# Designing a minibinder for a DUF397 protein

The target is a DUF397 domain-containing protein from Pseudonocardiaceae.

Target sequence: MSTPKRRAGWRKSTYSDQGNGCVEVDFTSDGVEIRHSKIPDSPVIRFTEAHWSLWLDEVINGDFTNSNGAVIVTTQPNAWTVHDPATAVTLVYDRSEWWSFERGVRDGEFDPKTAVTALS

Starting binder: QSFYEELKNAIKEFKEKDYKSDEELFKEIKKYLKDKFDSPKLVSFFTNLYRQYAYMGYSIKEFLSFFLDFMEQYKDIFIAIFFKELEKKQ

Folding the sequences together gives this model.
């Protein structure tokens, strides 16, 4: 089984603005990580691939039942808060940051199979 | 009165207090959380969340309003994460 080469590694939605913050996603051998591009030494939230796939479904539906097994998302008019209850780590995104991430998710930009295809 | 209701009421009181600076009110709330609940998880959650809202440009009072909304909208989840273990200590 070939192992994909990693550590290029943080990507953002193609809908993201150049000058603003964004959700950044890194696909690792152990799972998936997210952070905030604008926060110095950003906290990192980690998912297994299984939890990630369930969470992406919640992101697409906009219905945060919080049953994905990894994170709780709460929403305010200009804040999407992603909370990892196991570690108490949180990430907060504004409306444009979240919208760009959601759009990328809908287009399949962050699907695990997309992240590792074609390079091997 | 439950720990959840106690915290909710305390946050409402902090929201209405006169204070010198956002930093001083934040330190006061952090001390309250440590003294009342003995919950590193709750303190860490509050601290991390506030710091990110402050980085986005929100005042502490705006943050406290969002925090109250979070507590009310997600009450059962909030209690399960932060207060289930504390209730066992009684």
């Amino acid at each position: 089984m070939s192992t994909p080469k990693r550590r290029a590694g943080w990507r953002k939605s193609t809908y993201s603005d150049q000058g603003n913050g964004c959700v950044e996603v890194d696909f690792t051998s152990d799972g998936v990580e997210i952070r905030h591009s604008k926060i110095p030494d950003s906290p990192v939230i980690r998912f297994t691939e299984a939890h990630w796939s369930l969470w992406l479904d919640e992101v697409i539906n906009g219905d945060f039942t919080n049953s994905n097994g990894a994170v709780i998302v709460t929403t305010q008019p200009n804040a999407w808060t992603v909370h990892d209850p196991a570690t108490a780590v949180t990430l907060v995104y504004d409306r444009s940051e979240w919208w760009s991430f959601e759009r990328g998710v809908r287009d399949g930009e962050f699907d695990p199979k997309t992240a590792v295809t074609a390079l091997s | 009165q439950s720990f959840y209701e106690e915290l909710k009421n305390a946050i409402k009181e902090f929201k209405e207090k006169d204070y010198k600076s956002d930093e001083e009110l934040f330190k006061e709330i952090k001390k309250y959380l440590k003294d009342k609940f003995d919950s590193p998880k709750l303190v860490s959650f509050f601290t991390n969340l506030y710091r990110q809202y402050a980085y986005m440009g929100y005042s502490i009072k705006e943050f406290l309003s969002f925090f109250l909304d979070f507590m009310e909208q997600y009450k059962d989840i909030f209690i399960a994460i932060f207060f289930k273990e504390l209730e066992k200590k009684q």

Every structure and binding outcome here is computed rather than measured.

## Helix 3 and its neighbours on helix 4

Can you tell whether phenylalanine in place of the binder's Lys41, lysine in place of Gln52 and phenylalanine in place of Tyr55 improve or worsen binding?

Result: They worsen predicted binding, and the starting design remains the template. There, Gln52 hydrogen-bonds to the backbone of target Thr90 and Val92, Tyr55 to that of target Lys38, and Lys41 rests on target Ala88. The candidate has no reliable pose, but lysine cannot both donate and accept hydrogen bonds as glutamine does.

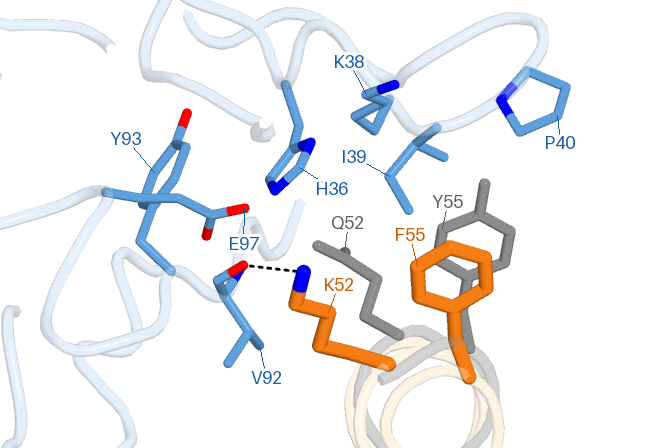
Lysine in place of Gln52 and phenylalanine in place of Tyr55 near target Lys38, Ile39 and Val92, with old side chains gray, new ones orange and target residues blue. In every panel, a dashed line is a polar contact in that particular model; a bond that most other predictions lack is treated as absent in the text.

Is binding worse or better with serine in place of Tyr53 and tyrosine in place of Phe66?

Result: Worse, as modelled. Tyr53 covers target Ala79 and Val92 and hydrogen-bonds to target Thr81, while Phe66 lies against target Gln76. The new pose is uncertain, though serine is probably too short for tyrosine's job.

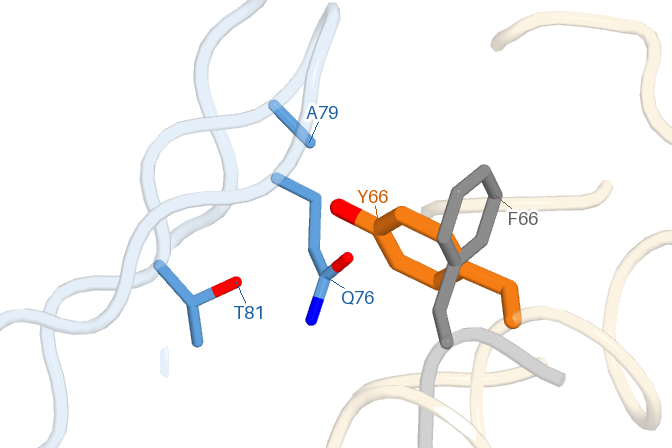
Tyrosine in place of Phe66, near target Gln76, Ala79 and Thr81.

Leucine in place of Phe45, glutamate in place of Gln52 and proline in place of Asp69: good idea or bad idea?

Result: Bad idea; predicted binding drops sharply. No dependable pose emerges. Glutamate lacks glutamine's hydrogen-bond donor, and proline may distort helix 4, where Asp69 only grazes target Gln76.

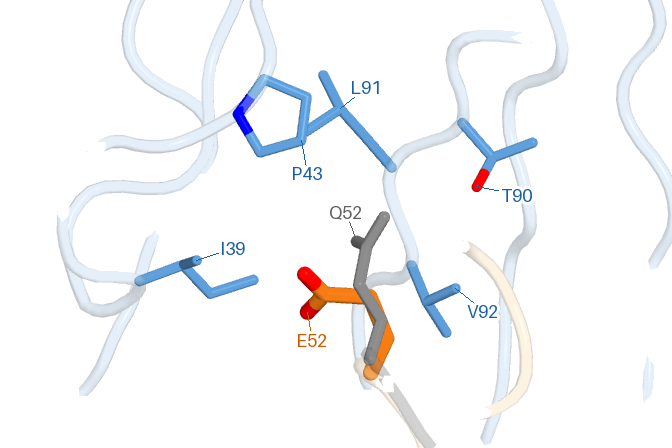
Glutamate in place of Gln52, laid onto the earlier pose, near target Ile39, Thr90 and Val92.

Do isoleucine in place of Gln52 and serine in place of Tyr74 leave binding unchanged?

Result: No, computed binding falls a long way. The model cannot place this candidate confidently. Isoleucine has no amide to offer the target backbone, and serine removes the ring that leans on target Thr74.

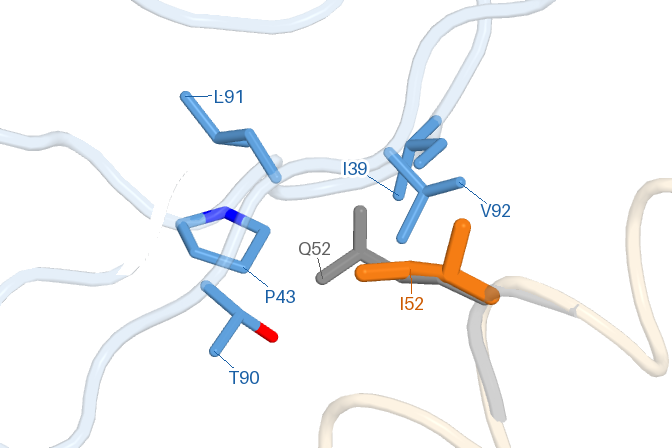
Isoleucine in place of Gln52, laid onto the earlier pose, near target Ile39, Leu91 and Val92.

Do methionine in place of Gln52, arginine in place of Tyr55 and glycine in place of Tyr74 improve or worsen binding?

Result: They greatly worsen predicted binding, again with no trustworthy pose. Arginine may be repelled by target Lys38, and glycine can loosen a helix. Losing Gln52 is a recurring suspect, though always alongside other swaps.

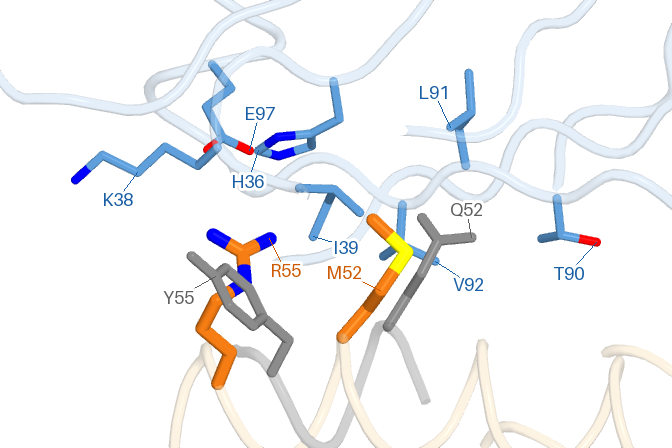
Methionine in place of Gln52 and arginine in place of Tyr55, near target Lys38, Ile39 and Val92.

## Around target Ala88, Thr90 and Thr74

Is binding worse or better with asparagine in place of Phe45?

Result: Better in the prediction, so this candidate becomes the template. Phenylalanine presses on target His83 and Thr90, whereas asparagine only brushes target Thr87 and Ala88. Contact alone does not explain the gain; perhaps a small polar side chain lets the helix settle beside this loop.

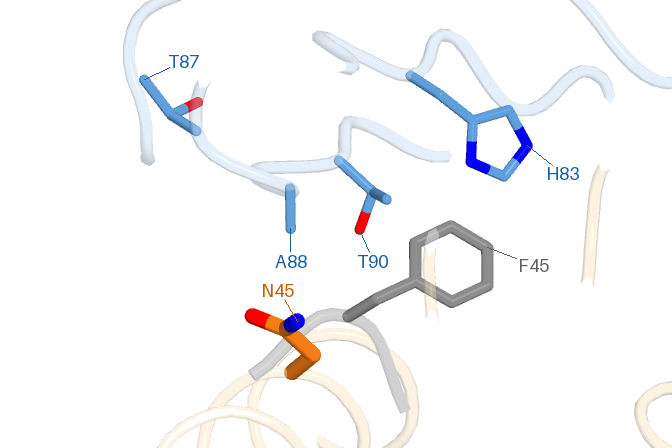
Asparagine in place of Phe45, near target His83, Thr87, Ala88 and Thr90.

Leucine in place of Asn45 and tryptophan in place of Tyr74: good idea or bad idea?

Result: Bad idea; expected affinity drops. Leucine reaches target His83. Tryptophan spreads over target Phe64, Thr65, Asn66, Ile72 and Val73 and hydrogen-bonds to target Thr74. However, Tyr74's bond to the target Thr75 backbone disappears, and binder Ile81 leaves target His83 and Ala88. The larger ring may shift helix 4.

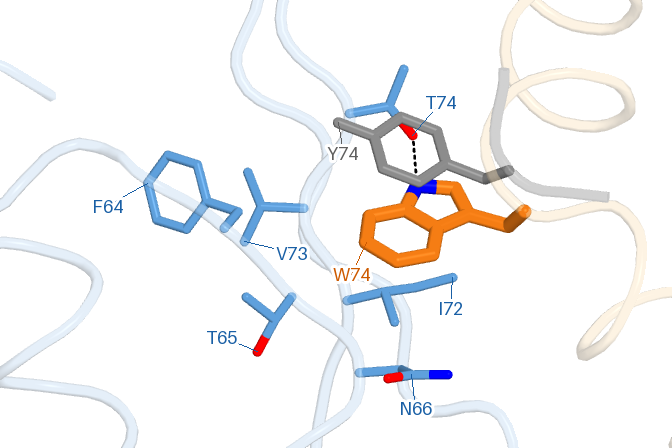
Tryptophan in place of Tyr74, with the old binder laid onto the new pose, near target Phe64, Ile72 and Thr74.

Do tryptophan in place of Asn45, methionine in place of Gln52 and histidine in place of Ile77 leave binding unchanged?

Result: No, modelled binding goes down steeply. Tryptophan hydrogen-bonds to target Ala88 and Thr90, but binder Asn48 loses its bond to the latter. Methionine still touches target Ile39 and Leu91 without making glutamine's backbone bonds, and histidine scarcely reaches target Ile72, which isoleucine covers. New bonds apparently cannot offset these losses.

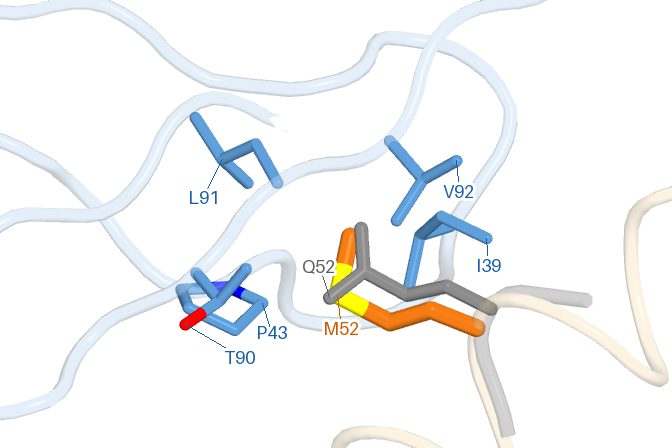
Methionine in place of Gln52, near target Ile39, Pro43, Thr90 and Leu91.

Can you tell whether threonine in place of Lys41 and asparagine in place of Tyr74 help or hurt?

Result: They hurt predicted binding. Lysine skims target Thr87, while threonine makes no lasting contact. Asparagine hardly meets target Thr74 and gives up the bond to the target Thr75 backbone. Binder Asn48 also lets go of target Thr90, so thinner contact is a plausible cause.

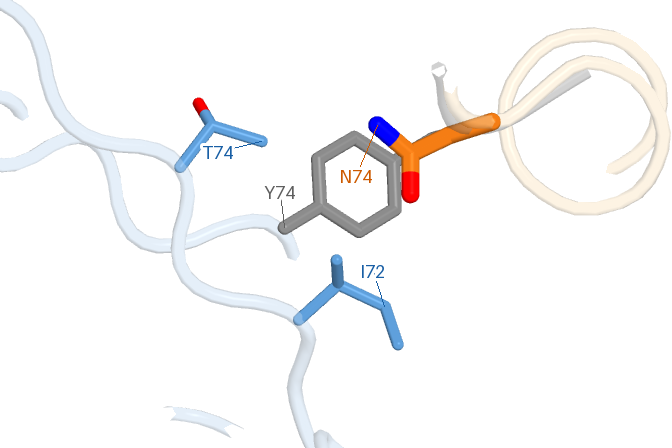
Asparagine in place of Tyr74, with the old binder laid onto the new pose, near target Ile72 and Thr74.

Is binding worse or better with glutamine in place of Asn48 and isoleucine in place of Phe66?

Result: Worse, by computation. Glutamine keeps the hydrogen bond to target Thr90 and adds one to its backbone. Isoleucine still touches target Gln76, but the bond from the binder's backbone to that residue is lost, which may outweigh the addition.

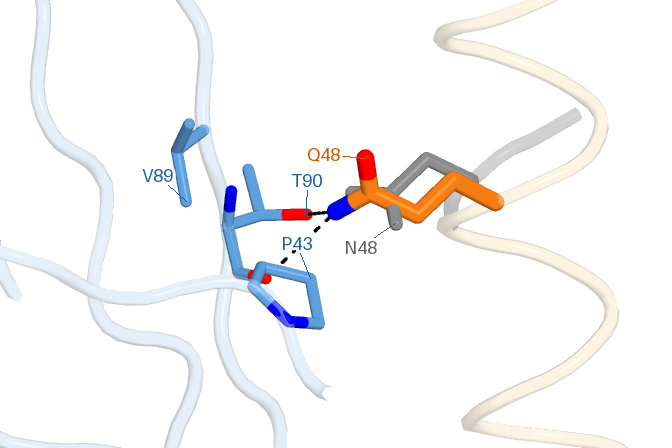
Glutamine in place of Asn48, near target Pro43, Val89 and Thr90.

Leucine in place of Lys41 and isoleucine in place of Arg51: good idea or bad idea?

Result: Good idea; predicted affinity rises, and both swaps join the template. Leucine settles against target Ala88, a natural nonpolar partner, where lysine only skims target Thr87. Isoleucine gives up arginine's bond to the target Pro40 backbone and makes no steady contact. Leucine offers the clearer explanation, but neither swap is tested alone.

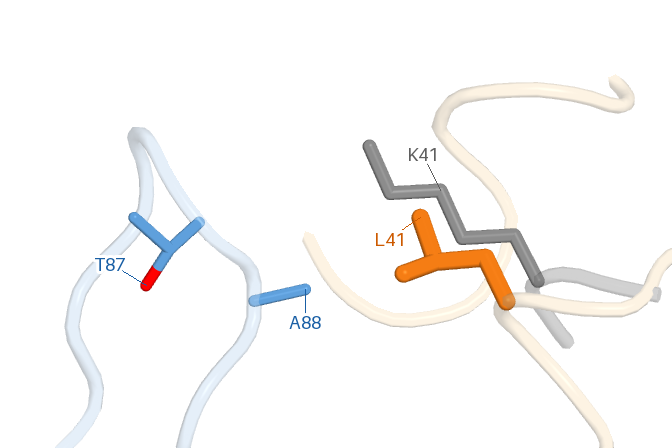
Leucine in place of Lys41, near target Thr87 and Ala88.

## Along helix 4 and across to helix 3

Do leucine in place of Phe70 and asparagine in place of Tyr74 leave binding unchanged?

Result: No, predicted binding plunges. Leucine retains phenylalanine's contact with target His83 but not target Thr74, which binder Ile77 also leaves. Asparagine touches target Thr74 without tyrosine's bond to the target Thr75 backbone. Helix 4 seems poorly seated on this strand.

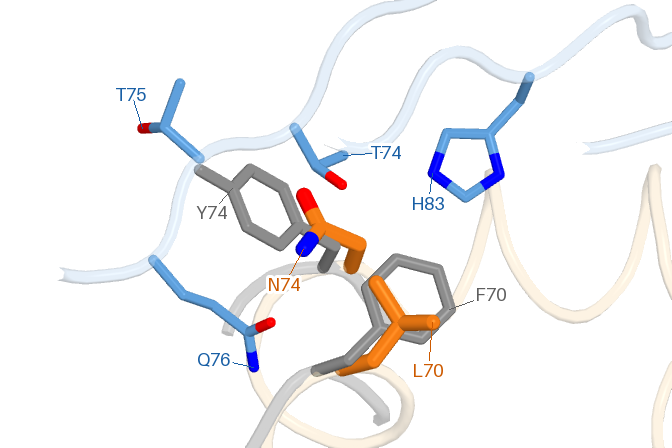
Leucine in place of Phe70 and asparagine in place of Tyr74, near target Thr74, Thr75 and His83.

Do isoleucine in place of Leu49, asparagine in place of Tyr74 and arginine in place of Lys84 improve or worsen binding?

Result: They worsen it substantially in the model. Isoleucine firms up a faint contact with target Thr90, and arginine preserves lysine's bond to the target Pro85 backbone. Asparagine again misses the target Thr75 backbone, but these contacts hardly explain so large a drop.

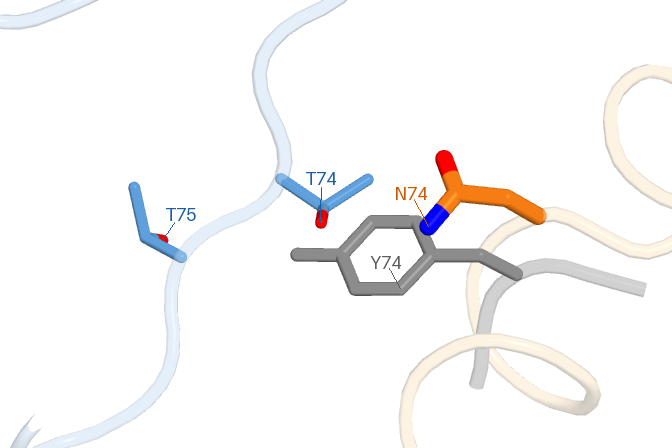
Asparagine in place of Tyr74, near target Thr74 and Thr75.

Is binding worse or better with leucine in place of Asn45, glutamine in place of Met56 and tyrosine in place of Phe70?

Result: Much worse, as predicted, with no reliable pose. In this template Asn45 hydrogen-bonds to the target Ala88 backbone, which leucine's side chain cannot do. The other swaps add polarity where Met56 meets target Val92 and Asp94, and where Phe70 meets target Thr74 and His83. Any of them could contribute.

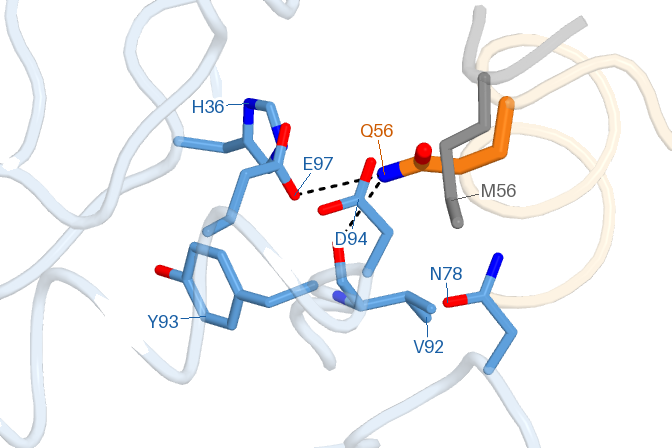
Glutamine in place of Met56, near target Val92, Tyr93 and Asp94.

Leucine in place of Phe70, asparagine in place of Tyr74 and valine in place of Ile81: good idea or bad idea?

Result: Good idea; computed affinity rises, and all three enter the template. Valine keeps isoleucine's contact with target Ala88 but trades target His83 for Pro85. Leucine now lies against target Thr74, Gln76 and Thr81, asparagine hydrogen-bonds to target Thr74, and binder Tyr53 bonds to target Thr81. The same pair without valine fares far worse, so valine makes the difference in this combination, perhaps because its smaller size lets helix 4 reseat.

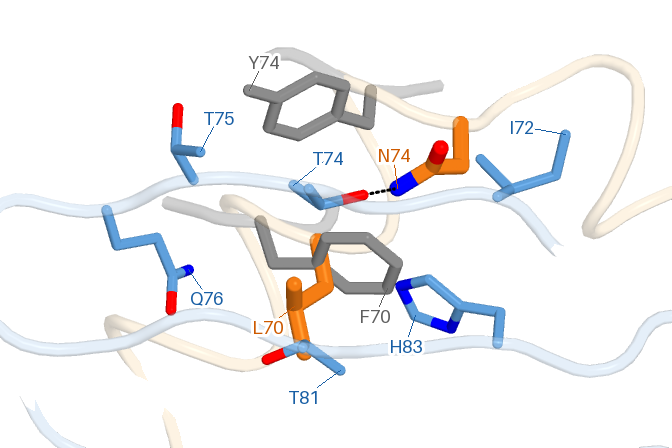
Leucine in place of Phe70 and asparagine in place of Tyr74, near target Thr74, Gln76 and Thr81.

Does arginine in place of Lys84 leave binding unchanged?

Result: No, predicted binding goes down sharply. Neither side chain holds a steady target contact here. Elsewhere, binder Leu70 leaves target Gln76 and binder Gln73 loses its bond to the target Thr75 backbone, while binder Met56 regains target Val92. The effect appears indirect, and its cause is unclear.

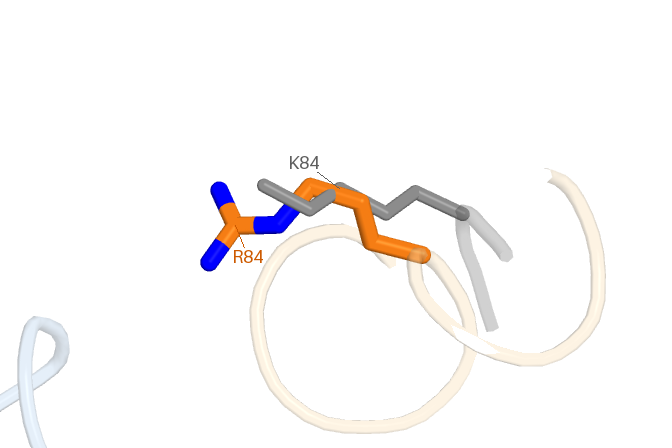
Arginine in place of Lys84, with no target residue close enough to draw.

## The whole interface

The best design carries Leu41, Asn45, Ile51, Leu70, Asn74 and Val81. It is predicted to bind far better than the start, with a confidently modelled interface.

Final binder: QSFYEELKNAIKEFKEKDYKSDEELFKEIKKYLKDKFDSPLLVSNFTNLYIQYAYMGYSIKEFLSFFLDLMEQNKDIFIAVFFKELEKKQ

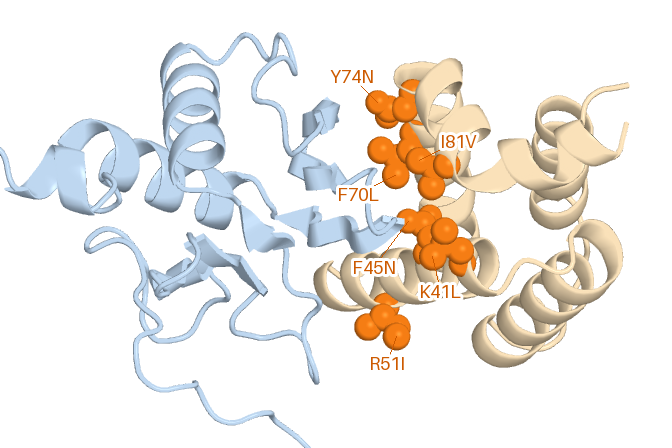
The final complex, with the target pale blue, the binder pale orange and side chains that differ from the start as orange spheres.

On helix 3, the predictions favor an amide at Gln52 for the backbone of target Thr90 and Val92, and a small polar Asn45 beside target Ala88, with nonpolar Leu41 nearby. They retain aromatic Tyr53 against target Ala79, Thr81 and Val92, Tyr55 against target Lys38 and Ile39, and Met56 against target Ala79 and Asp94.

On helix 4, they favor keeping Phe66 on target Gln76 and nonpolar Ile77 on target Ile72. Smaller Leu70 and polar Asn74 suit the strand around target Thr74 when accompanied by compact Val81.

The predictions argue against arginine at binder position 84 and, less directly because other swaps came along, against replacing Gln52 or putting bulky hydrophobic side chains at position 45.